Reading a minibinder interface through its mutations

The target is a putative iron-sulfur cluster assembly protein from Mucoromycota: MSEGVNKEIPKVIRRYATTVIKNPQKDEEGNNMCIEITNRAVTQLKYISGQEKNFNNALRVAVDSGGCHGFQYFYDLIDSNSIKEDDVVFENDGVKVVIDEISLGLIKGSKIDYTEELIGSQFQVSENPQAASGCGCGISFEIKV

The starting binder has 63 residues: SVLEQYLPYMKNAPPLARNVYRIRERKLNRLKGRDEEGYRRIERKADGIMSYFVREMKAAAAQ

This is the structural model for those sequences.
């Protein structure tokens, strides 16, 4: 007859959506440049906010040239008060990811994730459509040419 | 400026490089005289990324 599965499926299917809340950007083709903040990243950022009793935290994600593959990802936990006028801000379920416009172009279409490994845990950019290859640790990557 | 040296390559540049150049131009026009640190930060990042693409395009042309 009725199943609990039916009531739970809408919640699972309607997972939190990542939205841009500041300075939305379009690519050269006119498409919105977006990223996805995964549920694991949301959970970790909420955990950090609770531990620090600071609910103005945001995760800055940046890309710069360098490293053994040509480009590197950088991650920094910042206070929302330090978000700059030209930053792009994404939100999912109350947590914020902050990316400069240039970096966003290099990681658009990616997931901002949090992983736990035996030797450590980290935020990471995954499934980057612009990346040809990268190190297994998610620190550096090579751009498709 | 440093980025002007990249103009000859933009006609055939991949969309990603063109997007970096376009964003840099727009930001510099808005940031000039208002946010000097922001201006220099964007300029440094764009220069590093554009240098990578210019090297890759030169290497491909030498093939």
């Amino acid at each position: 007859m009725s199943e609990g599965v039916n009531k739970e499926i809408p919640k699972v299917i309607r997972r939190y959506a990542t939205t841009v809340i500041k300075n939305p950007q379009k690519d050269e083709e006119g498409n919105n440049m977006c990223i996805e903040i995964t549920n694991r990243a949301v959970t970790q950022l909420k955990y950090i906010s609770g531990q620090e009793k600071n609910f103005n935290n945001a995760l800055r994600v940046a890309v710069d040239s360098g490293g053994c593959h040509g480009f590197q990802y950088f991650y920094d936990l910042i206070d929302s008060n330090s978000i700059k006028e030209d930053d792009v801000v994404f939100e999912n379920d109350g947590v914020k990811v902050v990316i400069d416009e240039i970096s966003l172009g290099l990681i658009k279409g990616s997931k901002i994730d949090y992983t736990e490994e035996l030797i450590g845990s980290q935020f990471q950019v995954s499934e980057n459509p612009q990346a040809a290859s990268g190190c297994g640790c998610g620190i550096s990557f090579e751009i498709k040419v | 400026s440093v980025l002007e040296q990249y103009l000859p390559y933009m006609k055939n540049a991949p969309p990603l490089a063109r997007n970096v150049y376009r964003i840099r131009e727009r930001k510099l026009n808005r940031l000039k005289g208002r946010d000097e640190e922001g201006y220099r930060r964007i300029e440094r990042k764009a220069d590093g990324i554009m240098s990578y693409f210019v090297r890759e395009m030169k290497a491909a042309a030498a093939q």

The site on the target combines a short helix (E101 to L106), strand residues such as D64 and F71, and several loops. Its nonpolar side chains, including I102, L106 and I143, lie among acidic ones such as E28, D86 and D100. The binder meets this surface with its second and third helices.

All structures and binding outcomes here are computed, and none comes from an experiment. Each variant is compared with the parent sequence, meaning the best design so far.

Once V20I/R24F is made in helix 2, the binder is predicted to grip the target far more tightly. Binder V20 rests against target I102, whereas the larger I20 reaches G105 and L106. R24 has no steady partner, but F24 takes up contact with I102. Together they plausibly bury more of the target helix's nonpolar face, though the credit cannot be divided. This variant becomes the parent sequence.

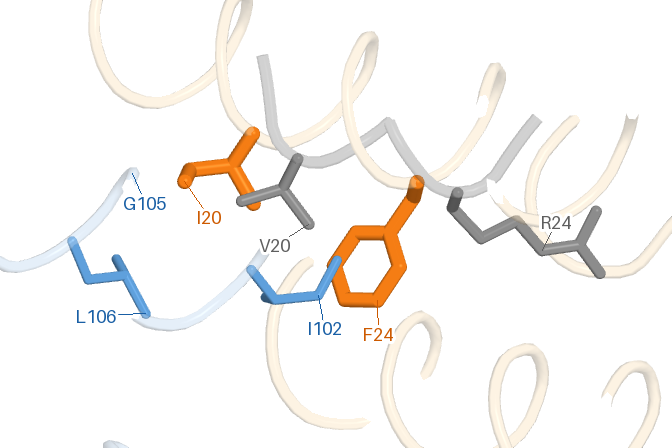
V20I/R24F beside target I102, G105 and L106, with old side chains gray, new ones orange and target residues blue. In every panel, a dashed line is a polar contact in that particular model; the discussion ignores those that don't recur across predictions.

With I20S/R30N, the parent sequence is expected to remain the better binder. The small, polar S20 leaves target G105 and L106 and only grazes I102. N30, also in helix 2, gives up the salt bridge from R30 to target E101. Either loss could matter.

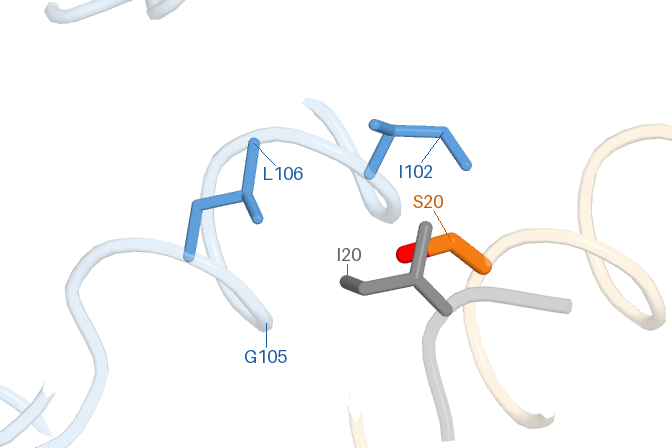
I20S with target I102, G105 and L106.

The I23E/R26H/K27R variant associates much less readily in the prediction. Binder I23 nestles among target M33, E101 and I102, while E23 puts a negative charge beside E101. R27 keeps the salt bridge to target D86 but loses E101 and I102, and H26 gives up only a glancing contact. Repulsion in place of nonpolar contact is a likely cause, though E23 is not tested alone.

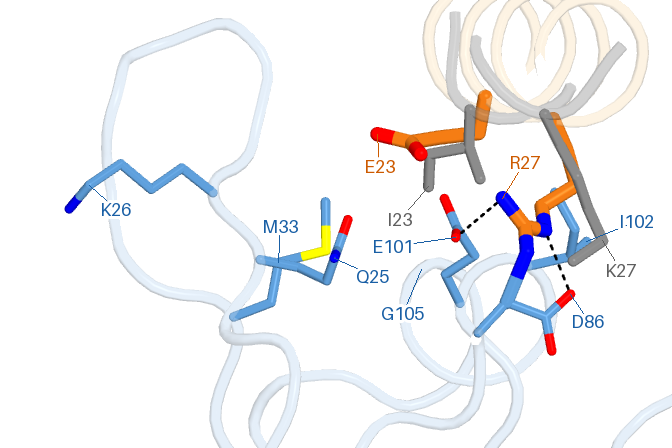
I23E and K27R near target M33, D86, E101 and I102.

Computed for N19S/R22L/K45L: much weaker binding. Binder N19 lies against target D27 and hydrogen-bonds to the backbone of E28, and S19 scarcely reaches that loop. L22 loses a faint contact with E28. In helix 3, L45 touches target D64 just as K45 does, but brings no positive charge to this acidic patch. Positions 19 and 45 are therefore both suspects.

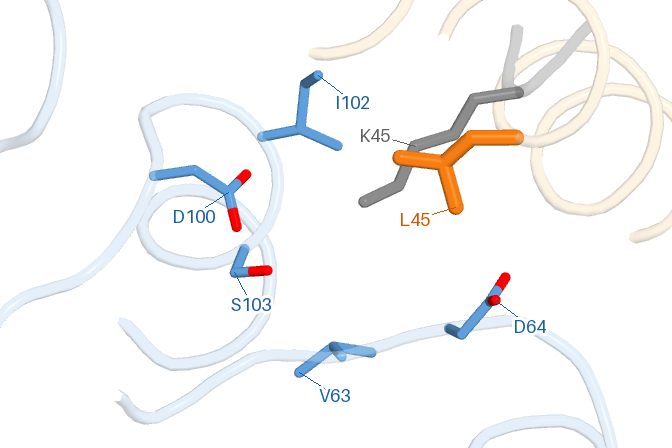
K45L among target V63, D64, D100, I102 and S103.

The I49F/F53N/E56V variant's predicted affinity falls sharply. In the parent's helix 3, I49 meets target F71, F53 covers L106 and I143, and E56 touches V145. The variant cannot be placed reliably on the target, so its contacts are unknown. Replacing the F53 ring with a small amide may strip away nonpolar cover, and F49 may crowd its neighbors.

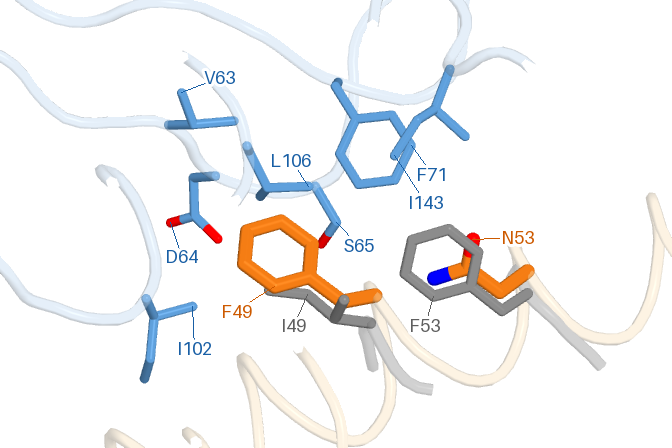
I49F and F53N near target F71, L106 and I143.

Once I23M is made, the binder should grip about as tightly as the parent, according to the model. M23 keeps target E101 and I102 and exchanges M33 for G105. Another nonpolar chain of similar size seems to serve equally well, and the parent stays.

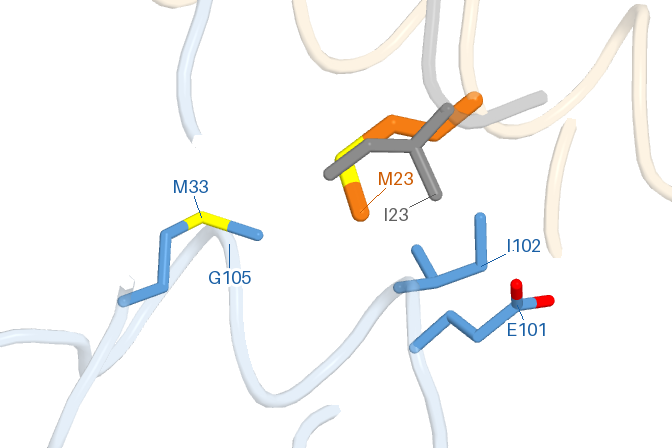
I23M with target M33, E101, I102 and G105.

If R26I/R30K/I49R goes ahead, the parent is predicted to be much the better binder. In the parent, R26 brushes target Q25 and K26, R30 pairs with E101, and I49 leans on F71. No dependable bound arrangement emerges for the variant. Burying a charge at position 49 could be costly, but the other mutations may contribute.

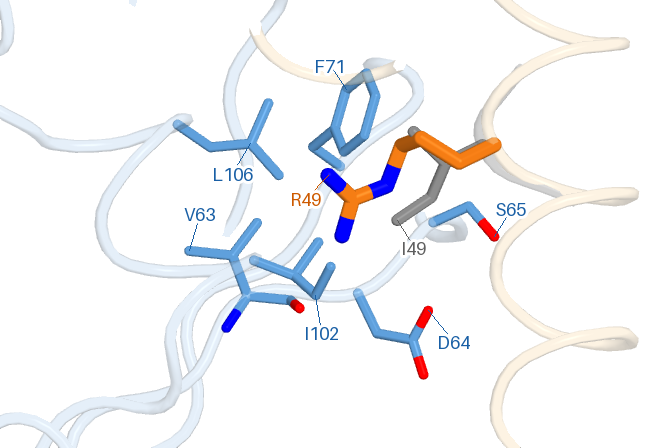
I49R laid onto the earlier design's pose, near target D64, F71, I102 and L106.

The I20A variant is modelled to associate less readily than the parent. Like serine, alanine falls short of target G105 and L106 and hardly meets I102, and binder N19 again loses its hold on D27 and E28. This single mutation suggests that position 20 needs bulk as well as nonpolar character.

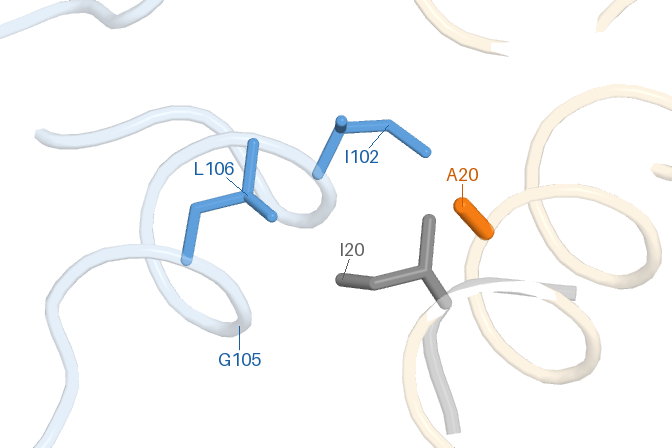
I20A with target I102, G105 and L106.

For N19L, the calculation gives tighter binding. Leucine stays against target D27 but cannot make asparagine's side-chain hydrogen bond to the E28 backbone. The contacts alone do not explain the gain. Leucine may be easier to bury, and it generally favors a helix more than asparagine does. N19L is carried forward.

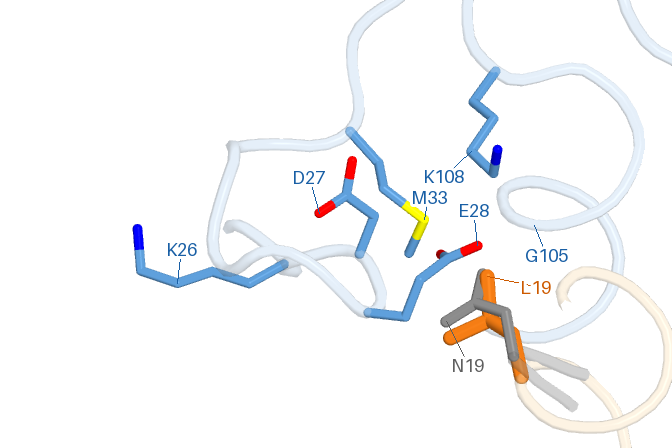
N19L beside target K26, D27, E28 and M33.

The Q5K/I23L/K45R variant's predicted affinity increases. Position 5, in helix 1, has no steady target contact before or after, and L23 keeps target I102 while leaving E101. R45 retains lysine's hydrogen bond to the target V63 backbone, its contact with D64 and its salt bridge to D100. It also reaches I102 and hydrogen-bonds to S103. Arginine's broad charged tip suits such a cluster of partners, although this variant does not isolate its effect. All three mutations enter the parent sequence.

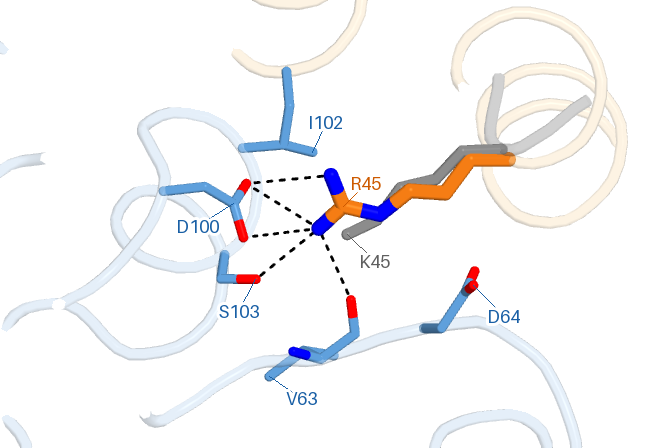
K45R among target V63, D64, D100, I102 and S103.

Once L19S is made, the binder is expected to hold the target more loosely. In this parent, L19 lies against target D27 and E28, and its backbone hydrogen-bonds to E28. Serine keeps only a trace of contact with E28, so it is probably too short to cover this loop.

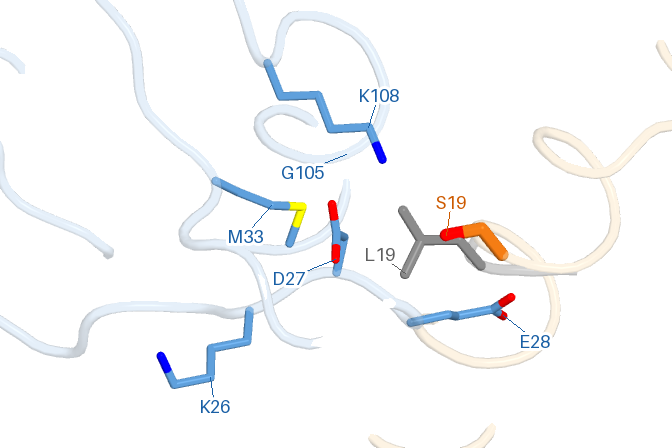
L19S beside target K26, D27, E28 and M33.

With R22Q/R26G, the parent is roughly matched as a predicted binder. R22 forms a salt bridge with target E28, and R26 forms one with E101 while hydrogen-bonding to Q25. Neither replacement has a steady partner. These pairings may be worth little because water competes well for exposed charges. The parent is kept.

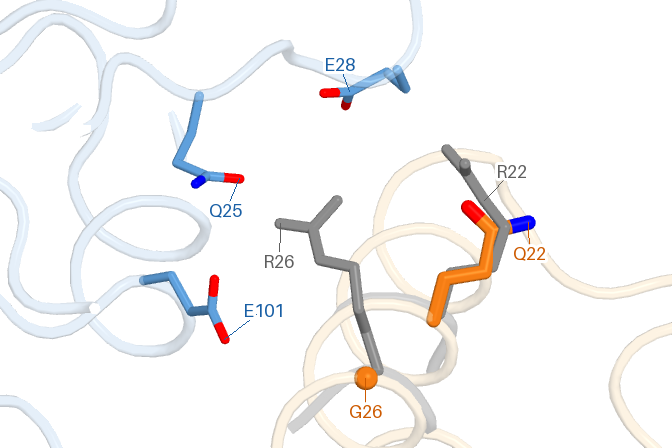
R22Q/R26G with target Q25, E28 and E101.

The L19S/R45K variant associates far less readily in the model. S19 again withdraws from the target loop. K45 keeps target V63, D64 and D100 but loses I102 and the hydrogen bond to S103. Since L19S alone costs less, the extra drop points to R45K and supports the value of arginine's wider reach.

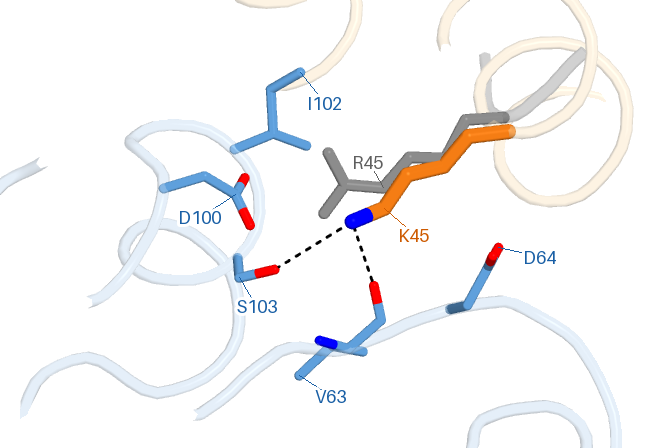
R45K among target V63, D64, D100, I102 and S103.

Computed for I20N/K27N/Y52R: much weaker binding. The parent uses I20 against target G105 and L106, and K27 in a salt bridge with D86. Its Y52, in helix 3, spans G70, F71 and I143 and hydrogen-bonds to the I143 backbone. The variant's placement is too uncertain to read contacts from. Losing nonpolar bulk on both helices is a plausible cause, but no single mutation can be blamed.

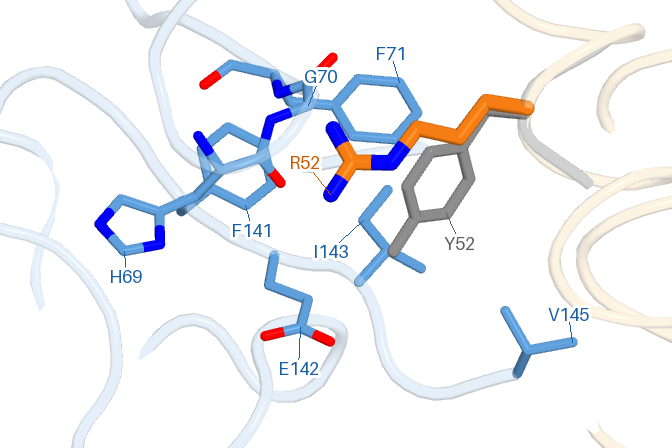
Y52R laid onto the earlier design's pose, near target G70, F71, I143 and V145.

The R22Q/E56Q variant's predicted affinity is about maintained. Q22 again forgoes the salt bridge to target E28, while Q56 touches V145 as E56 does. That contact apparently needs no charge. The parent is unchanged.

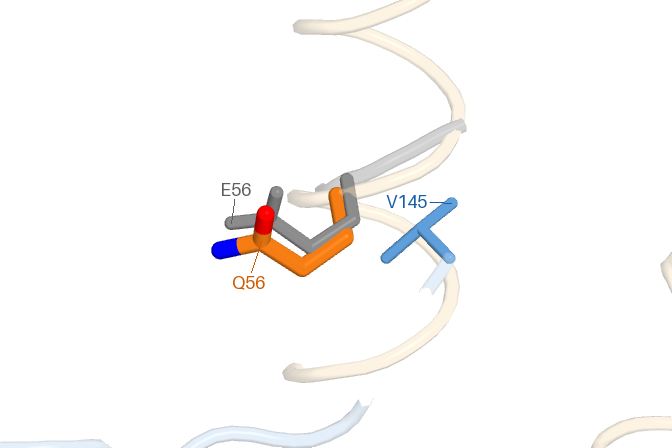
E56Q beside target V145.

Once R41Q is made, the modelled grip is about as tight as the parent's. R41, in helix 3, sits near the like charge of target K84, and Q41 has no steady contact. Removing the repulsion brings no clear gain, perhaps because these flexible side chains can avoid each other. R41 stays.

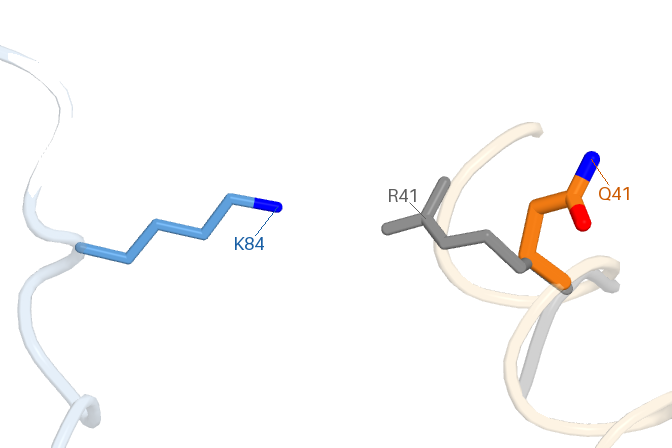
R41Q beside target K84.

If R18L/R22F/F53Y goes ahead, the parent is expected to be about equaled. In helix 2, L18 gives up a marginal contact with target E28, and F22 loses the salt bridge to it. Y53 keeps target I143 and trades L106 for V145. Either aromatic ring seems acceptable at 53, while the nonpolar groups at 18 and 22 find no steady partner. None is adopted.

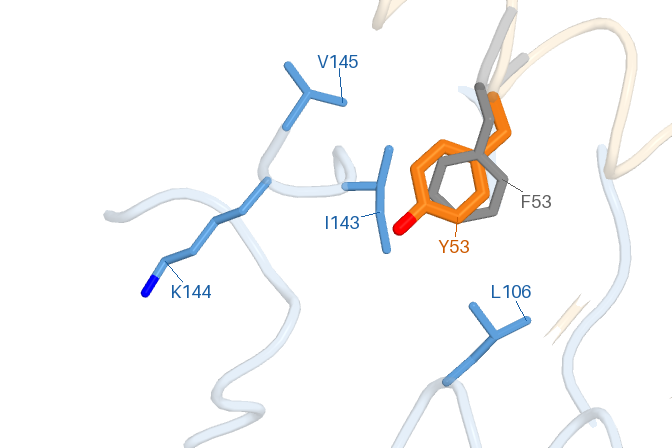
F53Y with target L106, I143, K144 and V145.

The R26Q variant is predicted to associate about as readily as the parent. Glutamine loses both the hydrogen bond to target Q25 and the salt bridge to E101. As with glycine at this position, those contacts appear dispensable, and the parent stands.

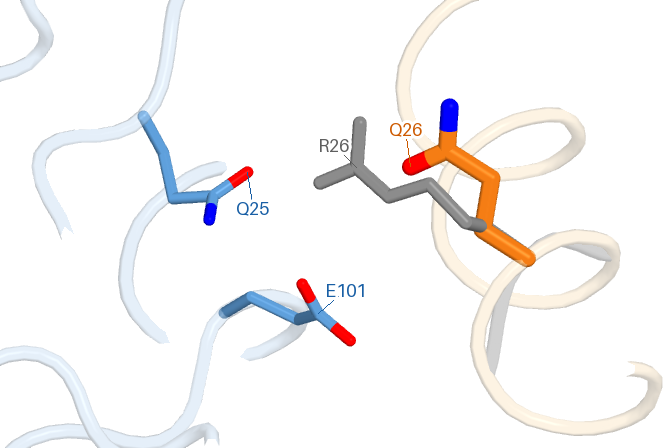
R26Q with target Q25 and E101.

The best design overall carries Q5K/N19L/V20I/I23L/R24F/K45R. It is predicted to bind far better than the starting binder, with a confidently modelled interface.

Its sequence is: SVLEKYLPYMKNAPPLARLIYRLFERKLNRLKGRDEEGYRRIERRADGIMSYFVREMKAAAAQ

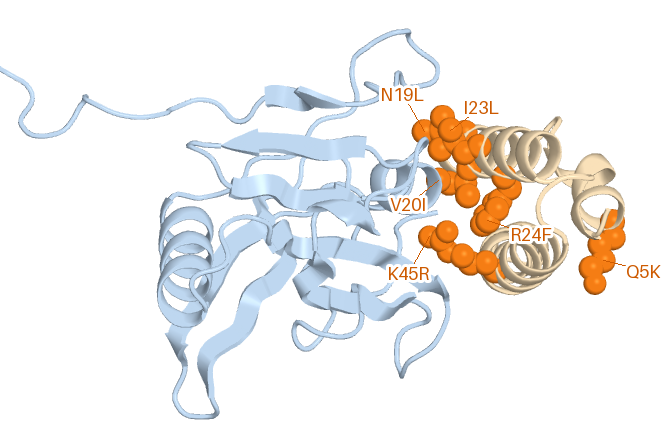
The whole final complex, with the target pale blue, the binder pale orange and side chains that differ from the start as orange spheres.

For this target, the predictions favor substantial nonpolar side chains along binder helix 2: leucine at 19 against the target's D27 and E28, isoleucine at 20 against G105 and L106, and an aliphatic residue at 23 with phenylalanine at 24 over I102. In helix 3, they favor arginine at 45, where it engages target V63, D64, D100, I102 and S103. They also favor keeping I49, Y52 and an aromatic ring at 53 against target F71 and I143, although these positions are changed only in combination with others.

Binder positions 22, 26, 41 and 56 appear tolerant, so a visible salt bridge need not be an important one. The contributions of K27 and R30, near target D86 and E101, remain unresolved. The predictions argue against serine at 19, small residues at 20 and lysine in place of R45. With less certainty, they also discourage an acid at 23, leucine at 45, and charged or small polar replacements at 49, 52 and 53.